# Minibinder design against 2-amino-4-hydroxy-6-hydroxymethyldihydropteridine pyrophosphokinase

The target was 2-amino-4-hydroxy-6-hydroxymethyldihydropteridine pyrophosphokinase from Bacteroidota.

Target sequence: MEQLYLLLGGNLGDKQKIFTETERQIGLQLGEVVRKSHIYETEPWGFESDDLFWNQAMIVETALPETECLRIIHAIEEEVGRIRSNQQYSSRIIDVDILFYGDHVVNSQELEIPHPRMIGRKFVLVPLSEIASGKIHPVFGKTIAQLLTDCPDPLRVSILETPFVS

Starting binder: MRPKFSEEGRKYFKRLEKLMFEIYVLIVKGDNEKVKEVLKEFEEAFEKFIEEDPQADYYKSELESFAKLVKEKLQ

The two are predicted to dock like this:
């Protein structure tokens, strides 16, 4: 068993239903979701759009190897509503990124773990820090909390509170 | 979730991603002299990416953070 660290992202459609269905598929196909963050909102960077982005981090206990996790993730993204064209892909309504797979460092044409760009984005580090602040980055040797403290990303990230819950 | 690049922007972005993973491998191997060489290549490609694609500003923070962390690891 390994811990698979995922980031869900989306800005289109009924985001609540999309994230709920994506989590359900993750639980059925990848393994038990043992922790999940709140959903966080960000405004689109550099775009003229009213569609806010949602991000949520999850930790999944999985018996599957990295390559099978990637294949299944692509299938989940397609089941939830992804449409492709020949020259350009249609906008996906959900993205699921692998952030970590245990302490493994994987470098292949199709799979790059840890995700190399996560360390510079607060929309990744904020939700991840909620559920894994002490996780050590296997390449840089810093905790997620340390990476977040040092992150220069100016983009504001706000916790999504449901009025019913609060 | 991510902005779409122009054709030229995609080419530069793919180059940057390959360099980032090459640096990962070299750090794990402990080959600090080669890390320094590839980091220079990364920084040159990053400057060209910023110049060639208006969408590149979206990635500026994460690419700068990566370079900074690599430099710190080399110390």
């Amino acid at each position: 068993m390994e811990q698979l660290y995922l980031l869900l992202g989306g800005n289109l459609g009924d985001k609540q239903k999309i994230f709920t269905e994506t989590e359900r598929q993750i639980g059925l196909q990848l393994g038990e979701v043992v922790r999940k963050s709140h959903i966080y909102e960000t405004e689109p960077w550099g775009f003229e759009s009213d569609d806010l982005f949602w991000n949520q981090a999850m930790i999944v206990e999985t018996a599957l190897p990295e390559t099978e996790c990637l294949r299944i993730i692509h299938a989940i993204e397609e089941e939830v509503g992804r449409i492709r064209s020949n020259q350009q892909y249609s906008s996906r309504i959900i993205d699921v990124d692998i952030l970590f797979y245990g302490d493994h460092v994987v470098n292949s044409q199709e799979l790059e773990i840890p995700h190399p760009r996560m360390i510079g984005r607060k929309f990744v580090l904020v939700p991840l820090s909620e559920i894994a602040s002490g996780k050590i980055h296997p390449v840089f040797g810093k905790t997620i909390a340390q990476l977040l403290t040092d992150c220069p990303d100016p983009l504001r990230v706000s916790i999504l509170e449901t009025p019913f819950v609060s | 979730m991510r902005p779409k690049f122009s054709e030229e922007g995609r080419k530069y972005f793919k180059r940057l991603e390959k360099l980032m993973f090459e640096i990962y491998v070299l750090i794990v191997k402990g080959d600090n002299e080669k890390v320094k060489e590839v980091l220079k290549e990364f920084e040159e490609a990053f400057e060209k990416f910023i110049e060639e694609d208006p969408q590149a500003d979206y990635y500026k923070s994460e690419l700068e953070s990566f370079a900074k962390l690599v430099k710190e690891k080399l110390q």

All structures and binding outcomes here were predicted rather than measured.

## The N-terminal loop and the helical face

The first mutant combined the binder swaps Met1Leu, Pro3Tyr, Val28Ile and Leu69Asp, and ranked worse than the starting design. Leu1 lay against a different patch of the target than Met1 had, Tyr3 lost the proline's contact with target Phe47, and Ile28 met target Val105 as the valine had. Asp69 formed a salt bridge with target Lys142, but lost Leu147 and put a charge against the target's Ile119 and Phe140. That may have been costly, although no swap could be blamed individually. The starting design remained the reference, the best design so far and the base for the next mutant.

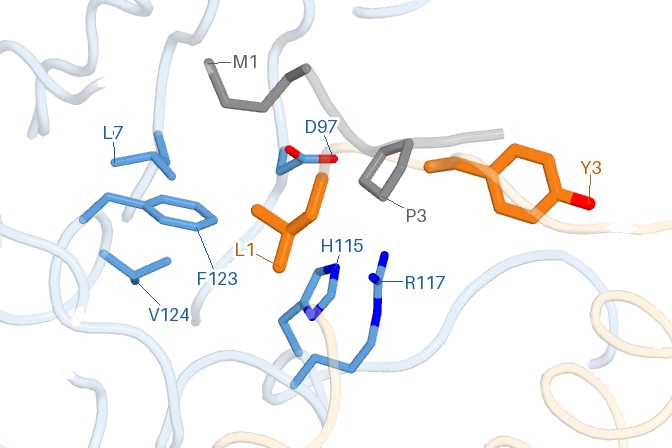
Met1Leu and Pro3Tyr, with the old binder laid onto the new pose, old side chains in gray, new ones in orange, and target residues including His115, Arg117, Phe123 and Val124 in blue. Only one of the repeated predictions is pictured each time, with dashes for its possible hydrogen bonds; a bond that most other predictions lack is treated as absent in the text.

Phe13Ile, in helix 1, left the ranking about the same and was not kept. The phenylalanine had rested against target Arg117, whereas the isoleucine found no consistent partner. Binder Glu17 made additional contact with that arginine, perhaps offsetting the loss.

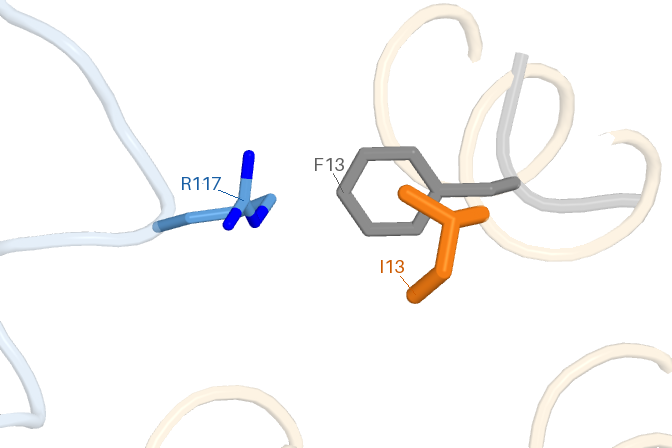
Phe13Ile beside target Arg117.

## Along helix 3

With Ser65Thr, the modelled interaction got stronger. The serine had only grazed target Ile119, Gly120 and Pro152, while the threonine settled against Gly120. Glycine leaves its backbone accessible, and threonine's extra methyl group plausibly filled the space above it. Nearby, binder Tyr58 gained contact with target Arg121, and binder Glu62 lost contact with Gly120. This mutant became the reference.

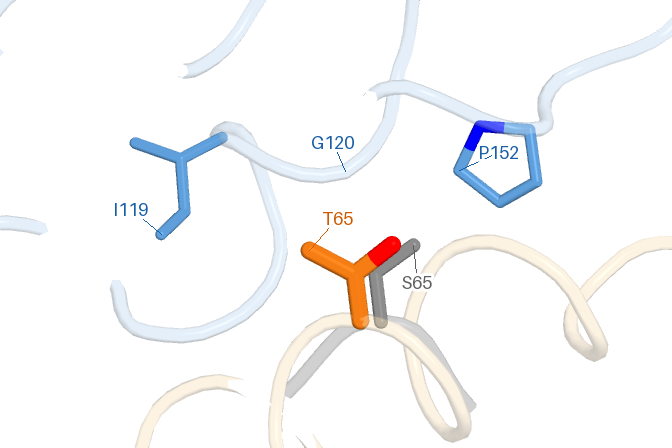
Ser65Thr with target Ile119, Gly120 and Pro152.

Asp57Glu was neither favored nor disfavored by the calculation. Both acids lay against target Trp45, so the extra methylene apparently offered little. Binder Glu62 regained its contact with target Gly120, and the reference stayed as it was.

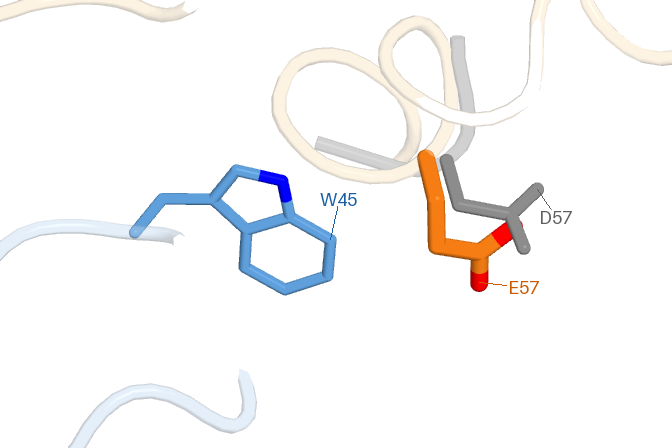
Asp57Glu next to target Trp45.

A mutant carrying Arg2Leu, Tyr59Arg, Leu69Pro and Val70Ile ranked far worse and was dropped. It could not be placed reliably on the target, so only the old contacts offered clues. Binder Leu69 had nestled among target Ile119, Phe140, Lys142 and Leu147, with binder Val70 also against Phe140. Proline lacks the backbone NH needed for helical hydrogen bonding and may have distorted this stretch. The new Arg59 could also have been repelled by target Arg117, but neither explanation was tested alone.

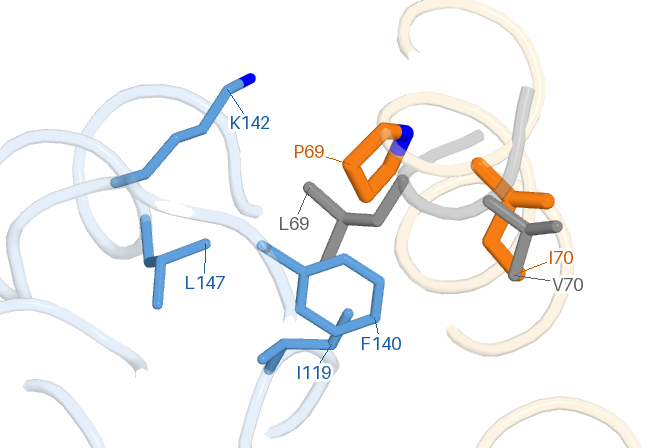
Leu69Pro and Val70Ile with target Ile119, Phe140, Lys142 and Leu147.

## The middle of helix 1 and the adjoining face of helix 3

The Phe21Met mutant was expected to be a stronger binder, and it became the reference. In the previous reference, Phe21 had touched only target Glu112, whereas the methionine also reached Asn107 and Pro116. A flexible chain may have followed this loop surface better than a rigid ring, although Phe21 had reached the same residues in the starting model. Other contacts shifted too: binder Glu17, Tyr24 and Glu62 gained contact with target Arg117, His137 and Gly120, respectively, while binder Tyr24 and Ser61 lost hydrogen bonds to the target backbone.

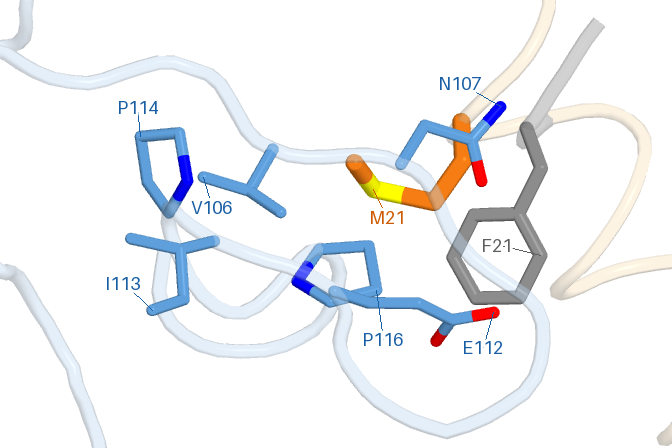
Phe21Met among target residues including Asn107, Glu112 and Pro116.

Together, Met21Glu, Tyr58Met, Glu62Arg and Lys73Glu were heavily disfavored by the calculation. No trustworthy binding arrangement emerged, and the swaps were discarded. In the reference, binder Glu62 had formed salt bridges with target Arg117 and Arg121, so an arginine there would have faced its own charge. Binder Glu21 would likewise have sat beside target Glu112. Repulsion was a reasonable explanation, though each swap's share was unknown.

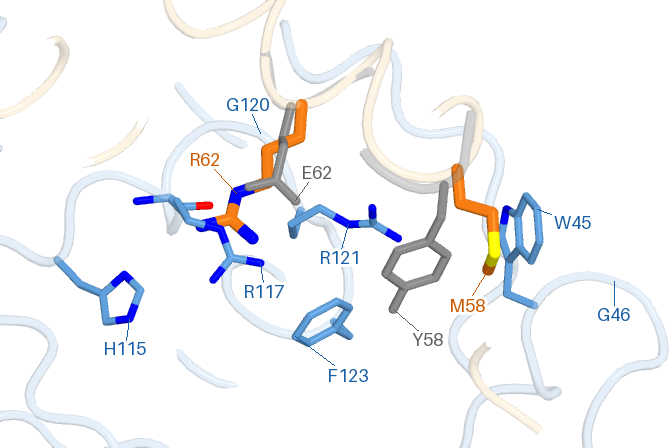
Glu62Arg and Tyr58Met, laid onto the earlier design's pose, near target Trp45, Arg117, Gly120 and Arg121.

Leu69Met ranked level with the reference and was set aside. The methionine kept the leucine's contacts with target Ile119, Phe140 and Lys142 but missed Leu147, and binder Phe66 lost touch with Ile119. This largely nonpolar patch seemed to accept either hydrophobic side chain.

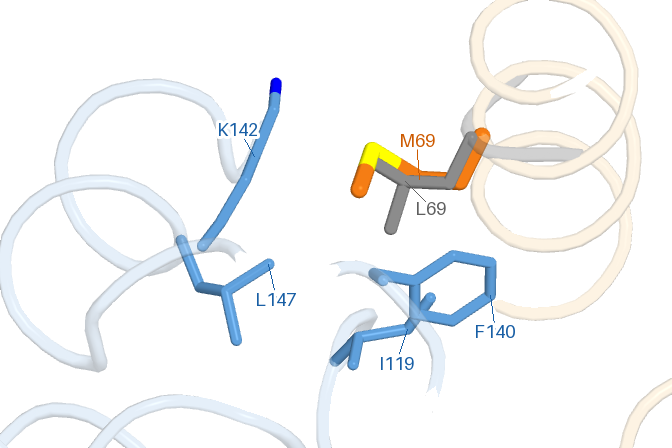
Leu69Met with target Ile119, Phe140, Lys142 and Leu147.

## Helix 3 near target Trp45 and Arg121

Combining Met20Val, Asp57Ala, Tyr58Gln and Tyr59Glu made little difference to the modelled interaction, so the reference stood. The shorter Val20 kept target Pro116 but lost Arg117, and Gln58 only brushed target Trp45. Binder position 57 had no stable partner before or after. Glu59 gained a salt bridge with target Arg121, which may have balanced these losses and others at binder Tyr24 and Thr65.

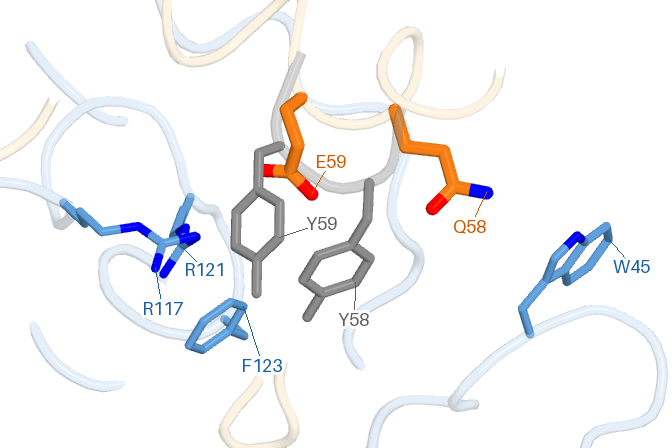
Tyr58Gln and Tyr59Glu with target Trp45, Arg117, Arg121 and Phe123.

Tyr58Phe was expected to bind about as well as the reference and was not adopted. The tyrosine had leaned on target Trp45 and Arg121. The phenylalanine met target Gly46 instead and hydrogen-bonded to Arg121 through its backbone, suggesting that the hydroxyl was dispensable.

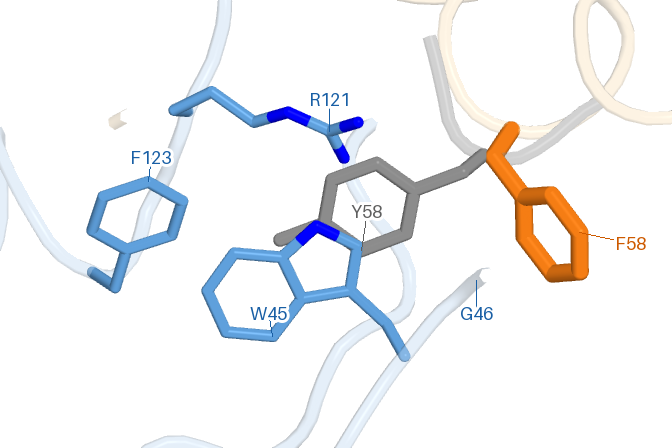
Tyr58Phe near target Trp45, Gly46, Arg121 and Phe123.

After Glu62Ser, the modelled interaction got much weaker. The serine still touched target Arg117 and hydrogen-bonded to its backbone, but the salt bridges with Arg117 and Arg121 were gone, as was the contact with Gly120. Binder Tyr58 and Thr65 also lost contact with target Arg121 and Pro152, respectively. As a lone swap, this was good evidence that the glutamate's charge and reach mattered. Glu62 stayed.

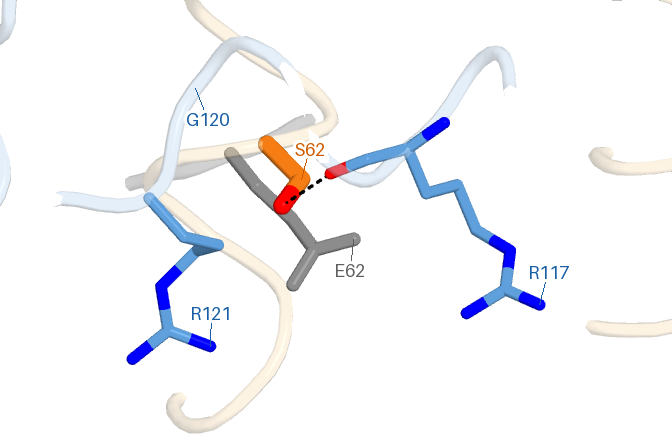
Glu62Ser with target Arg117, Gly120 and Arg121.

The calculation showed no real preference between Tyr58Leu and the reference, which was retained. Like phenylalanine, leucine traded the tyrosine's contacts for one with target Gly46 and a hydrogen bond from its own backbone to Arg121. Such a bond needs no particular side chain, which might explain why an aromatic ring was optional.

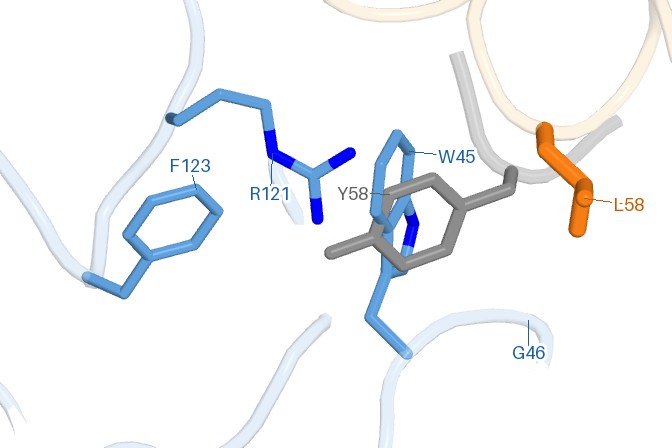
Tyr58Leu near target Trp45, Gly46, Arg121 and Phe123.

## The helices against the target's Arg117 and Phe140 loops

Tyr24Asn was expected to give a weaker binder and was not carried forward. The tyrosine had spanned two target loops, touching Pro114 and Pro116 on one and His137, Val139 and Phe140 on the other. The small, polar asparagine reached only Val139. A new contact between binder Val28 and target Val139 apparently could not replace the ring's broad surface.

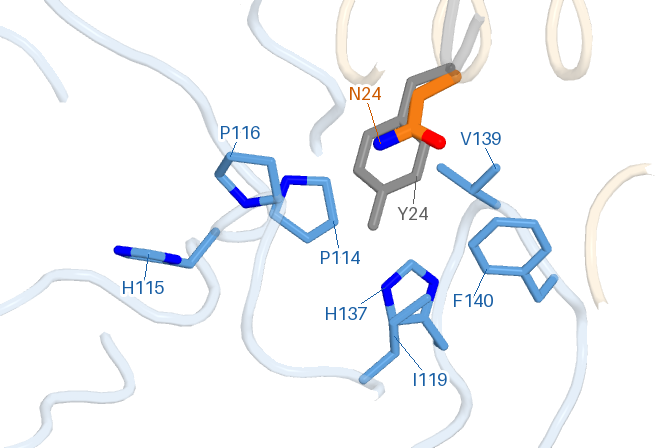
Tyr24Asn among target residues including Pro114, Pro116, His137, Val139 and Phe140.

With Glu17Asn the ranking hardly moved, and the reference was unchanged. The glutamate had formed a salt bridge with target Arg117 but also lay near the like-charged target Glu112. The neutral asparagine hydrogen-bonded to Arg117 instead, so the loss of attraction and the relief from repulsion may have roughly cancelled.

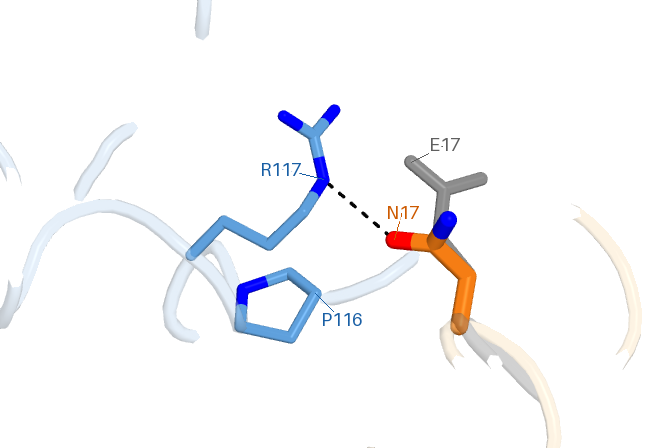
Glu17Asn beside target Pro116 and Arg117.

The mutant joining Glu17Asn, Asp57Ala, Tyr58Phe and Leu69Met ranked better and became the reference. Asn17 again hydrogen-bonded to target Arg117, and Ala57 had no lasting contact. Phe58 now lay across target Trp45, Gly46 and Phe47, while Met69 kept all the leucine's partners, including target Leu147. Binder Val25, Val28 and Phe66 lost contact with target Asn107, Val105 and Ile119, respectively. None of these swaps had helped earlier, whether alone or, for Asp57Ala, in another combination. They may have seated helix 3 better together, but the contacts did not settle the cause.

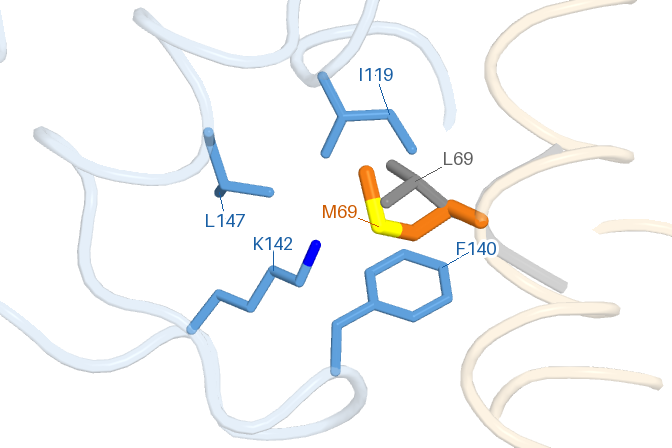
Leu69Met in the combined mutant, with target Ile119, Phe140, Lys142 and Leu147.

## The whole interface

That last mutant was the best design overall and ranked far better than the start, with a confidently predicted interface. It carried Glu17Asn, Phe21Met, Asp57Ala, Tyr58Phe, Ser65Thr and Leu69Met.

Final binder: MRPKFSEEGRKYFKRLNKLMMEIYVLIVKGDNEKVKEVLKEFEEAFEKFIEEDPQAAFYKSELETFAKMVKEKLQ

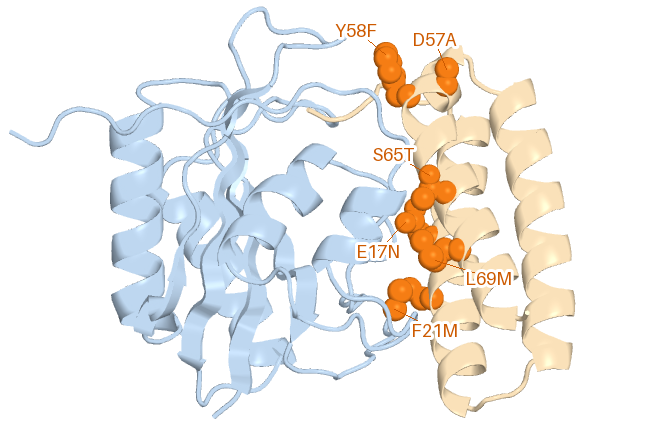
The final complex, with the target in pale blue, the binder in pale orange and side chains that differ from the start as orange spheres.

The predictions favored a binder anchored by a glutamate at position 62, paired with target Arg117 and Arg121, and a large ring at position 24, where tyrosine bridged the target's Pro116 and Phe140 loops. They also favored threonine at 65, over target Gly120, and methionine at 21, against target Asn107, Glu112 and Pro116. Each of those two swaps helped on its own. Leucine or methionine suited binder position 69, which joined Phe66 and Val70 in a hydrophobic cluster around target Phe140.

Binder positions 13, 17, 57 and 58 were more forgiving. Tyrosine, phenylalanine and leucine all served at 58, and either glutamate or asparagine at 17 could engage target Arg117. The top ranking came with Asn17, Ala57, Phe58 and Met69 together, so swaps that looked neutral were worth combining.

The clearest things to avoid, by these predictions, were small polar replacements for binder Glu62 or Tyr24. Arginine at 62, glutamate at 21, and aspartate or proline at 69 also looked unfavorable, though that evidence came only from mutants with several swaps.